# Fitting a nanobody to a helix-turn-helix regulator

A surface that mixes oily helical faces with charged loops poses a chemical problem: a binder must cover the nonpolar patches without stranding polar groups away from water. The target here was a helix-turn-helix transcriptional regulator from Carnobacterium, possibly a single domain of it, and the binder was a nanobody. All structures and outcomes below were computed, and none was measured in a laboratory.

Target sequence: MTTFDRIKKLADEHKISIAELERKLEFGNGIIRRWDKQNPASDKIVKVANFFDVTTDYLLGREADNKELTENDLSVLFRLNTDGLSEDKKKKVKEEMTRFMKYVIEDLKDDD

Starting nanobody: EVQLVESGGGLVQAGGSLRLSCVASGITVRGRYLAWYRQPPGNERDWVATITRKGTYYADSVKGRFTVSRDNAKNTLYLQMNSLEPEDTATYYCWDLATWIWGQGTLVTVSS

Modelled complex:
Amino acid sequence: MTTFDRIKKLADEHKISIAELERKLEFGNGIIRRWDKQNPASDKIVKVANFFDVTTDYLLGREADNKELTENDLSVLFRLNTDGLSEDKKKKVKEEMTRFMKYVIEDLKDDD
Amino acid sequence: EVQLVESGGGLVQAGGSLRLSCVASGITVRGRYLAWYRQPPGNERDWVATITRKGTYYADSVKGRFTVSRDNAKNTLYLQMNSLEPEDTATYYCWDLATWIWGQGTLVTVSS
Repeated sequence: MTTFDRIKKLADEHKISIAELERKLEFGNGIIRRWDKQNPASDKIVKVANFFDVTTDYLLGREADNKELTENDLSVLFRLNTDGLSEDKKKKVKEEMTRFMKYVIEDLKDDD
Repeated sequence: EVQLVESGGGLVQAGGSLRLSCVASGITVRGRYLAWYRQPPGNERDWVATITRKGTYYADSVKGRFTVSRDNAKNTLYLQMNSLEPEDTATYYCWDLATWIWGQGTLVTVSS
């Protein structure tokens, strides 16, 4: 994925066109399209990152994408990170995971 | 490689304020389940605050005094600590649920 592709995806998620984004950021027409083949100017990539509330490294493809957690993901994380621990330590980790599962479920209710 | 780096700790008088920072690399903070923990001298690590996609959550002992927030453009998690008490003395850690990565910690000392 190019920097342009990442910005297009974010723009689509925010329901705005690239042209509208360029207008809002006071860019010249077609500036963002060039980023499929050219490195962005530092001041311009920062403005796009601030608009979408992401890092410049994310737009440049230097960071892994965020991943939405599910209840199954939490169970997998528990197993992977407790293998080899004593039963007392496993109990403490399970209590912590239960707290975070409550918060994940609360977030998901609002999505409905 | 995922890395979390805390800073902003120091010596402060009771009643004072500090803001801790946790700068992330290898992940973006946007939309992630991130938390602050603290370890008082000679004690176990205790949960302090959690930020989710849609909300913030606090331990009873810090509610109303501490505020967790994030700045996605700077890829940074913050903990604003107000009305500090000597009992808040601890090493403060940030933590990412999805990767199970801890920061190195930053020491906060609150003198009476």

Residues are numbered sequentially along each chain, without an antibody numbering scheme. Every change was made to the nanobody, which began without a reliable predicted binding position.

## 1. K54Y/W95V/L97I

K54Y in CDR2, with W95V and L97I in CDR3, was disfavored by the calculation. Neither this variant nor the start could be placed confidently on the target, so contacts offered no explanation. The start remained the running best.

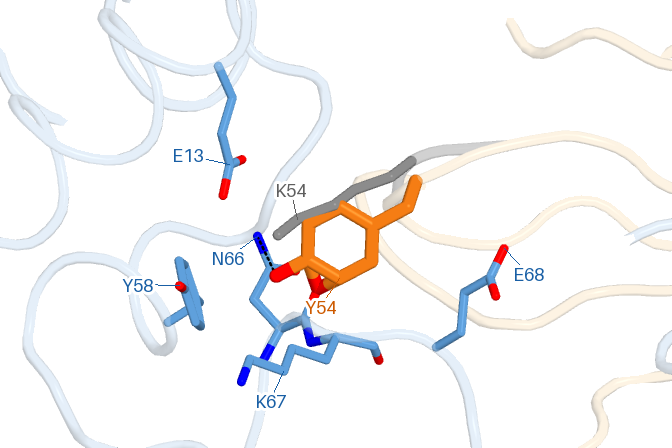
K54Y near target Y58, K67 and E68, with the old side chain gray, the new one orange and target residues blue. Dashes in these pictures mark polar contacts in a single prediction; some don't hold up in repeat predictions, and the text doesn't count them.

## 2. G55H/A98R

With G55H in CDR2 and A98R in CDR3, predicted affinity was higher, and a defined pose emerged. H55 hydrogen-bonded to target D110, while R98 lay against target L69 and hydrogen-bonded to the backbone of target E68. Longer polar side chains plausibly reached partners that glycine and alanine could not. Both changes were carried forward.

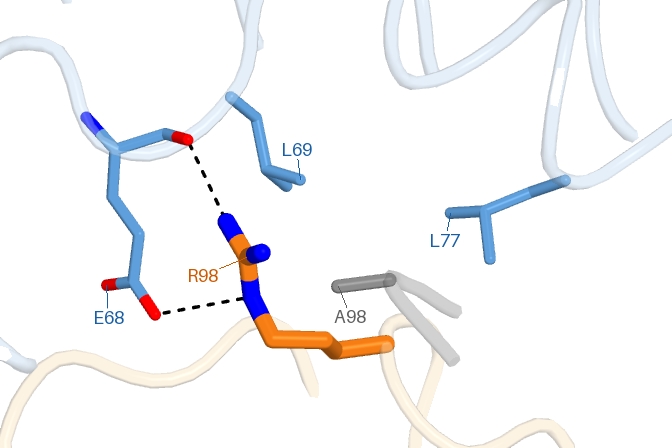
A98R beside target E68, L69 and L77.

## 3. L34M/T99S

L34M in CDR1 and T99S in CDR3 left predicted affinity about the same. Neither position held a lasting contact with the target before or after these conservative swaps, and they were not kept.

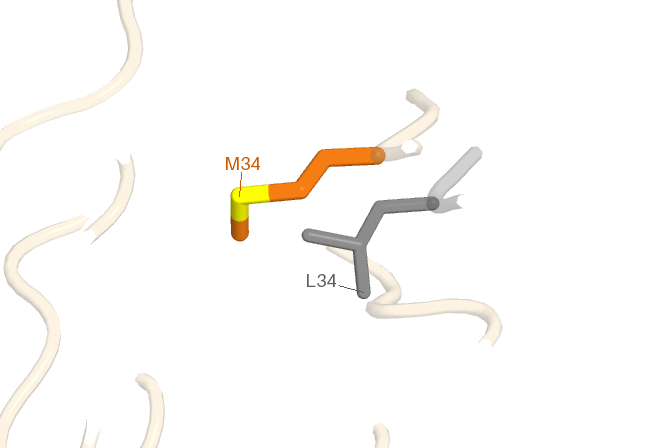
L34M, with no target residue close enough to draw.

## 4. R30D/Y57T/W100F

R30D/Y57T/W100F, spanning all three CDRs, was predicted to bind far worse, and the pose became uncertain. R30 had made no stable contact, but Y57 had rested on target Y103, and W100 on target L77, N81, V93 and M97. Shrinking both aromatics may have cost nonpolar coverage, though the charge reversal could also have contributed.

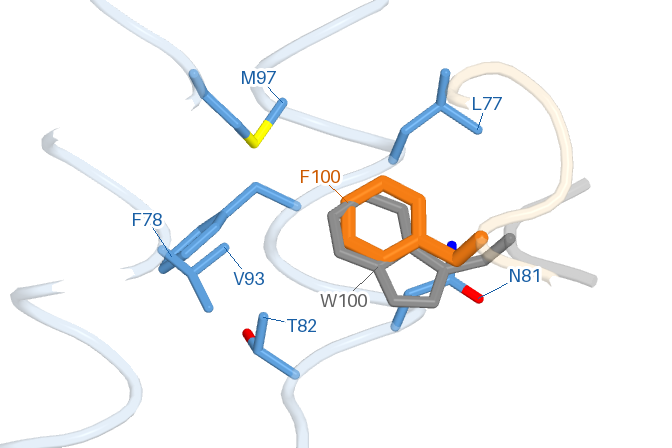
W100F among target L77, N81, V93 and M97.

## 5. Y33F/H55G/Y57H

The calculation was essentially indifferent to Y33F in CDR1 with H55G/Y57H in CDR2. F33 gave up the tyrosine's hydrogen bond to target D107 and its contact with target Y103, but reached target L108. G55 lost the bond to target D110, while H57 stayed on target Y103. The pose shifted, bringing binder T28 against target H14 and F51, so gains may have offset losses. The running best stood.

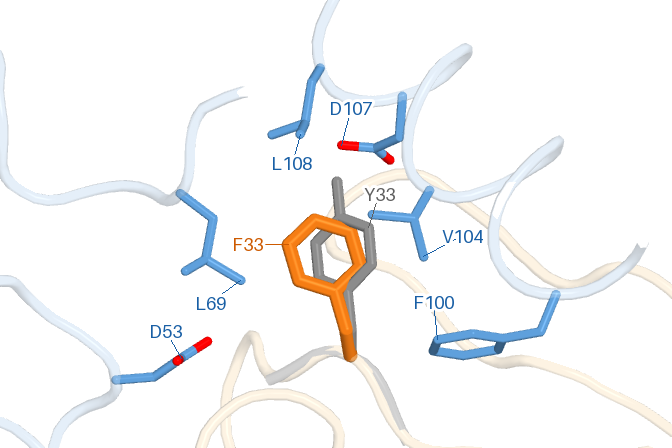
Y33F near target L69, V104, D107 and L108.

## 6. Y33F/Y57S

Predicted affinity was lower for Y33F/Y57S, which had no dependable pose. The pair removed the hydroxyl that bonded to target D107 and the ring that covered target Y103. Losing both may have been too much for this arrangement, and the variant was dropped.

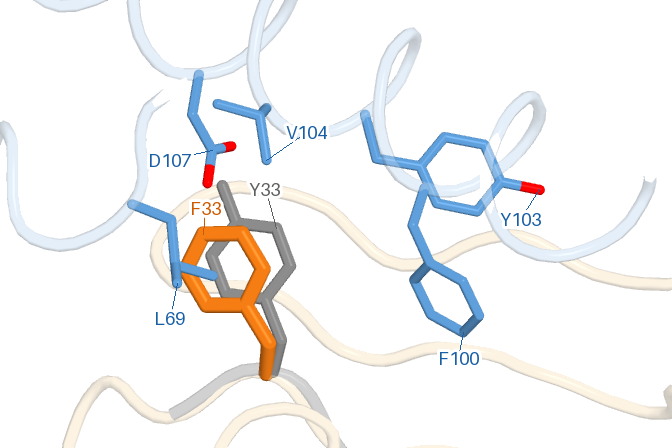
Y33F beside target L69, Y103, V104 and D107.

## 7. G31R

G31R in CDR1 was predicted to bind better and became the running best. The glycine had made no stable contact, and the arginine only grazed target E68, but the pose moved. Binder T28 settled on target H14 and F51, forming a backbone-to-backbone hydrogen bond with F51, while binder Y33, T50 and T52 left target Y103. The benefit may have come from this repositioning and from added positive charge near an acidic loop.

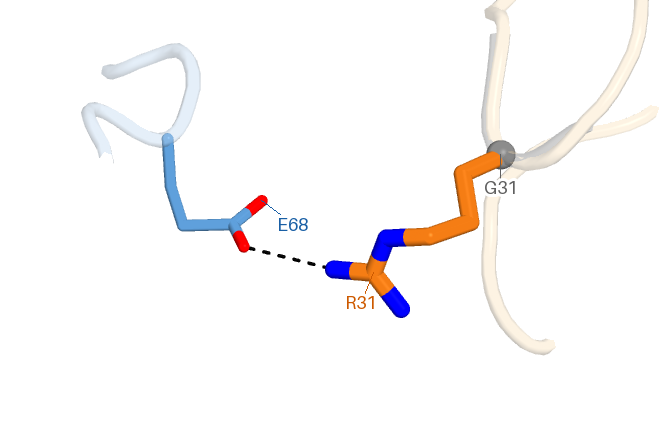
G31R next to target E68.

## 8. R98H

The calculation disfavored R98H. In the running best, R98 now formed a salt bridge with target D53 and lay against target L69. Histidine, shorter and mostly neutral, kept only the L69 contact. The pose shifted and binder T28 lost its hold, although binder R53 gained a salt bridge to target D111. This single change suggested that arginine's reach and charge mattered here.

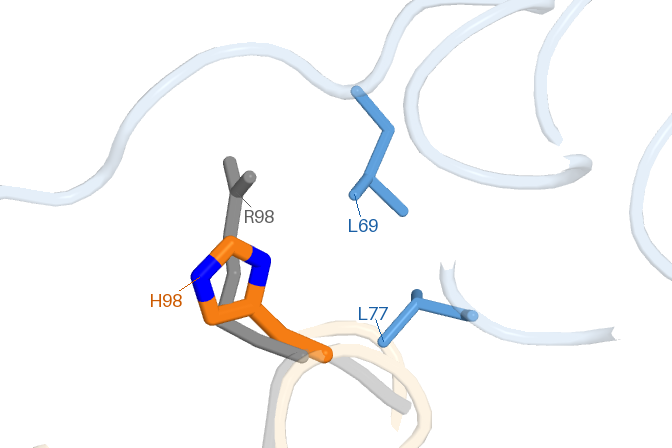
R98H beside target L69 and L77.

## 9. G26L/R98P

G26L in CDR1 with R98P also lowered predicted affinity. G26 had brushed target F51, whereas leucine packed on target L25. Proline touched target D53 but could not form the salt bridge, and it lost target L69. Binder R32 also left target D53. The new nonpolar contact apparently did not make up for these losses.

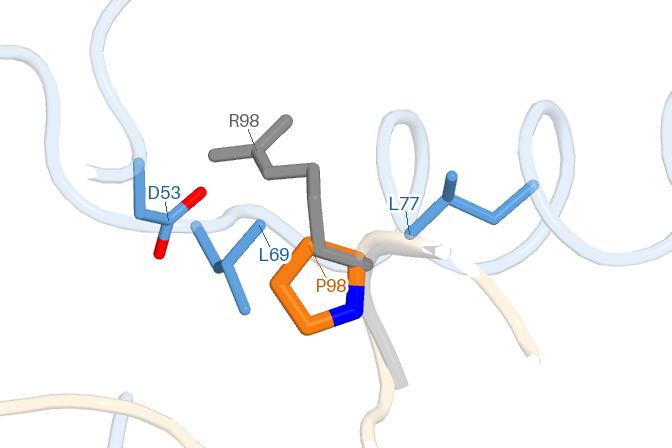
R98P near target D53, L69 and L77.

## 10. T52A/A59Y/R98H

T52A/A59Y in CDR2 with R98H was strongly disfavored by the calculation, and no reliable pose remained. Alanine removed the hydroxyl through which T52 could bond to target D107, and tyrosine added bulk where A59 had skimmed target R99. The outcome was poorer than for R98H alone, suggesting a further cost from one or both CDR2 changes.

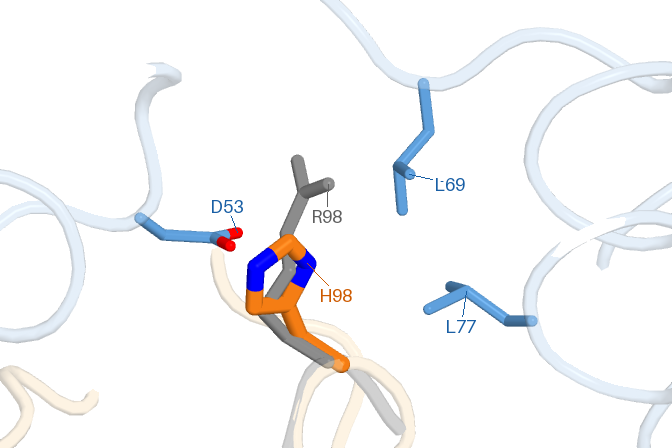
R98H with target D53, L69 and L77.

## 11. Y33F/T52I

For Y33F/T52I, predicted affinity was much lower, again without a settled pose. Y33 had packed on target L69 and V104, which phenylalanine could plausibly still do. Isoleucine, however, could not replace T52's hydrogen bond to target D107. That made position 52 the likelier cause, although it was never changed alone.

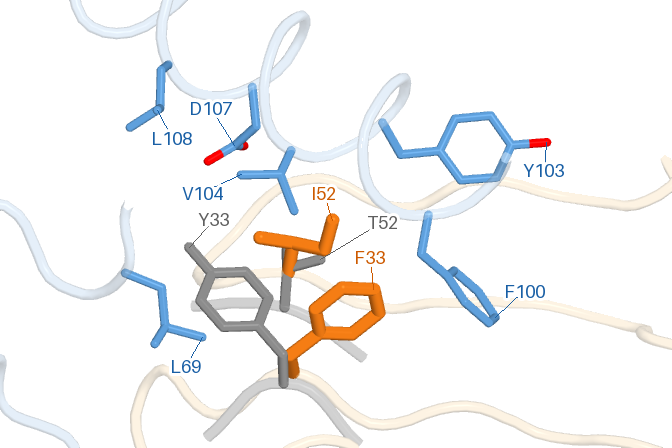
Y33F/T52I near target L69, V104, D107 and L108.

## 12. H55S/R98A

H55S/R98A was predicted to bind worse. Serine lost the hydrogen bond that H55 now made to target D107, and alanine gave up target D53 and L69 for a faint touch on target L77. As in step 8, the pose moved and binder T28 let go. New salt bridges from binder R53 to target D107 and D111 evidently did not compensate.

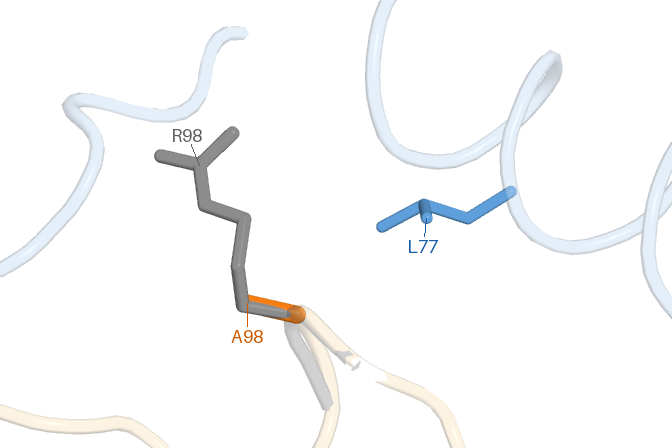
R98A beside target L77.

## 13. R30N/R98F

R30N/R98F was predicted to bind much worse and could not be placed reliably. R30 had rested on target H14. Phenylalanine offered bulk at position 98 but no charge for target D53, consistent with the earlier replacements there, though R30N may have shared the blame.

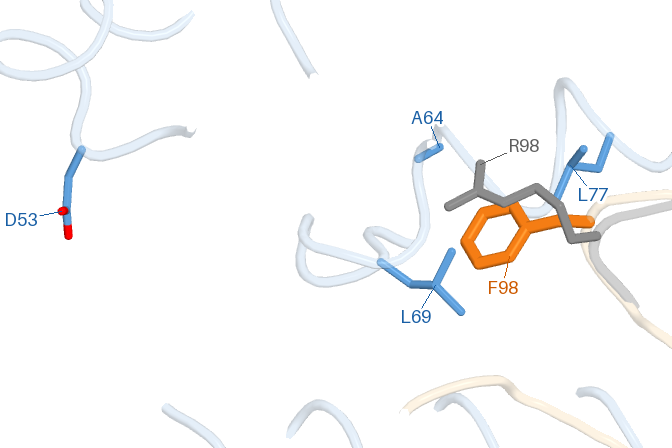
R98F near target D53, A64, L69 and L77.

## 14. T28L/Y57S

The calculation favored T28L in CDR1 with Y57S, and both were kept. L28 preserved threonine's contacts with target H14 and F51, including the backbone hydrogen bond, and also reached target F52. A larger nonpolar side chain plausibly suited this aromatic patch. S57 lost contact with target D107 but still touched target Y103, so a ring was not essential there in this pose.

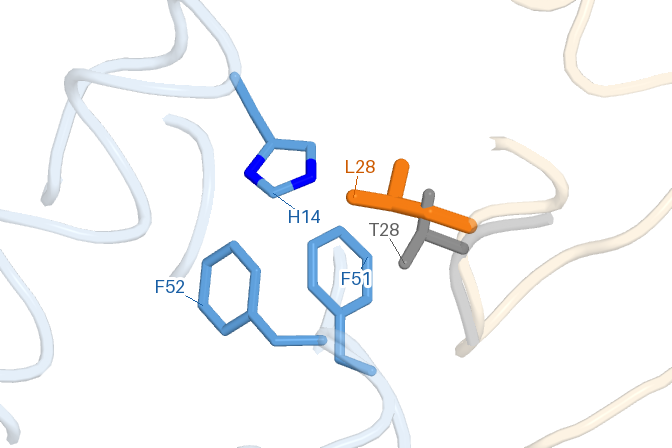
T28L against target H14, F51 and F52.

## 15. Y33F/L34M/L97F

Predicted affinity was higher with Y33F/L34M/L97F, which became the running best. In CDR3, F97 retained target L74 and F100, left L77 and added F78 and M101, plausibly filling the space between the helices more fully. F33 lost its hydrogen bond to target D107 and traded target L69 for L74. M34, like leucine, only grazed target F100.

Elsewhere, binder R98 gained hydrogen bonds to target N50 and the A49 backbone, while binder W100 lost target L77 and M101. No single change could be credited.

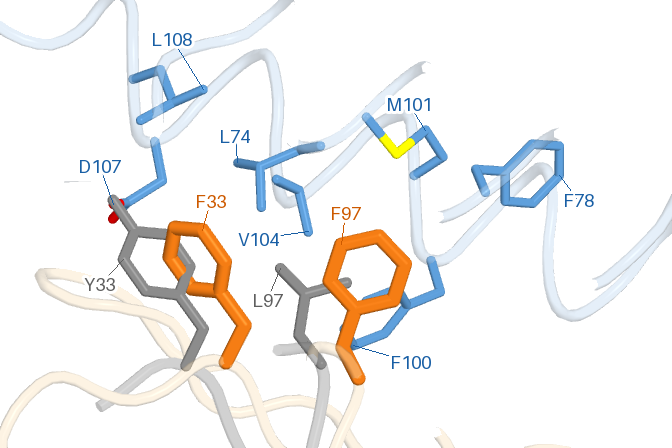
L97F and Y33F among target L74, F78, F100, M101 and V104.

## 16. R32N/S57R/F97R

With R32N/S57R/F97R, predicted affinity fell sharply and the pose was no longer dependable. R32 had hydrogen-bonded to the backbone of target N50, and S57 had touched target Y103. Putting a charge into the nonpolar site of F97 was probably costly, but the other changes could have added to the loss.

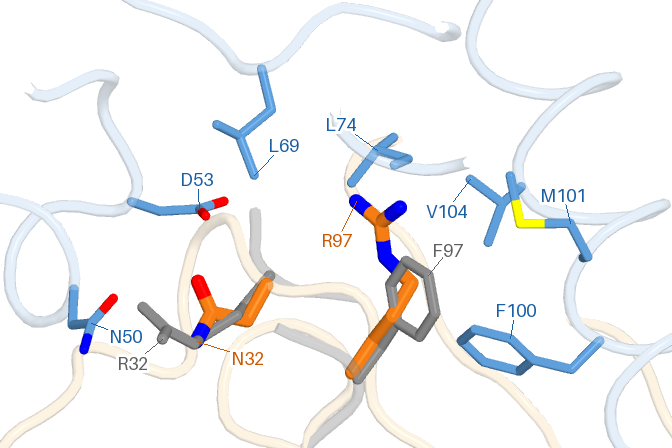
F97R and R32N near target N50, D53, L74, F100 and M101.

## 17. M34L/F97L/R98A

M34L/F97L/R98A was heavily disfavored by the calculation and gave no clear pose. Two changes restored leucines that earlier poses had accommodated. The third removed R98's salt bridge to target D53 and its hydrogen bonds to target A49, N50 and V54. Losing that network along with the F97 ring probably weakened polar and nonpolar anchors at once.

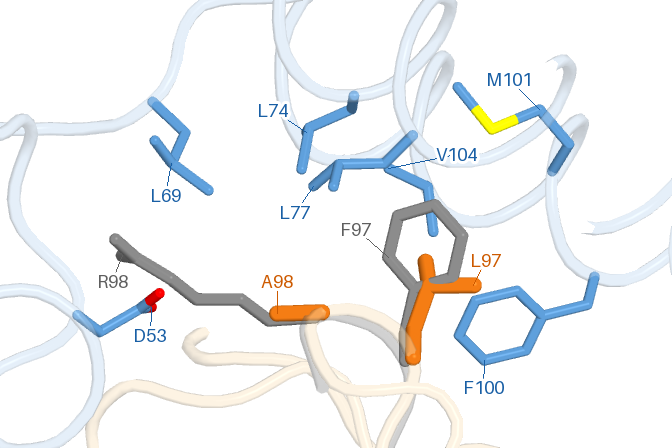
R98A and F97L near target D53, L69, L74, F100 and M101.

## 18. V29I/T99S

V29I in CDR1 with T99S was predicted to bind better and was kept. Position 29 had no lasting target contact either way. S99 hydrogen-bonded to target N50, where threonine had only packed. Binder I27 and R32 also gained contacts with that asparagine, while binder W100 lost target M97. T99S had been part of a neutral pair in step 3, when position 99 was not engaged, so any benefit probably depended on the pose.

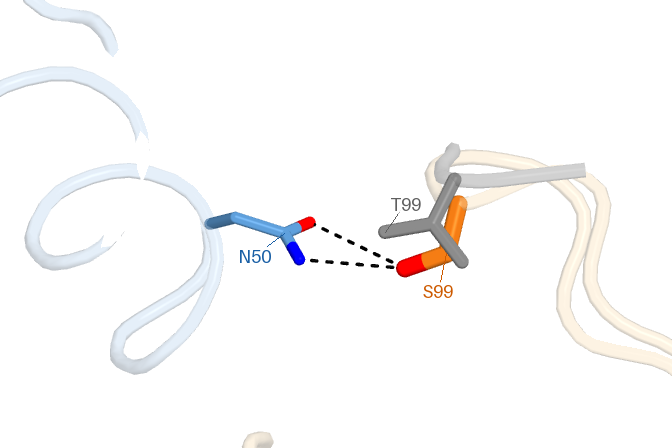
T99S beside target N50.

## What the predictions favor for this target

The design from step 18 was the best overall, with a confidently modelled interface and far higher predicted affinity than the start. It carried T28L/V29I/G31R/Y33F/L34M/G55H/Y57S/L97F/R98R's parent change A98R/T99S.

Final nanobody: EVQLVESGGGLVQAGGSLRLSCVASGILIRRRFMAWYRQPPGNERDWVATITRKHTSYADSVKGRFTVSRDNAKNTLYLQMNSLEPEDTATYYCWDFRSWIWGQGTLVTVSS

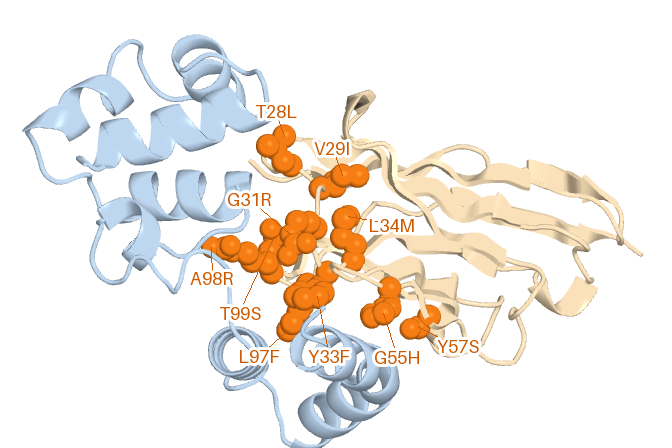
The final complex, with the target pale blue, the binder pale orange and side chains that differ from the start as orange spheres.

The predictions favored large nonpolar side chains against the target's helices. Binder F97 covered target L74, F78, F100 and M101, supported by binder F33, W95 and W100. Binder L28 covered a separate patch at target H14, F51 and F52.

Around this core, they favored positive charges and hydrogen-bond donors. Arginine at binder position 98 had the strongest support: it bridged to target D53, and every variant replacing it was predicted to bind worse. Binder R31 and R53 paired with target E68, binder R32 and S99 bonded to target N50, and binder T52 and H55 bonded to target D107 and D110, respectively.

The calculations argued against replacing R98 and, less directly because other changes came along, against removing the hydroxyl at 52, placing a charge at 97 or shrinking W100. Y33F and Y57S were disfavored together in an early pose yet both ended in the best design, so such changes are best judged in the pose at hand.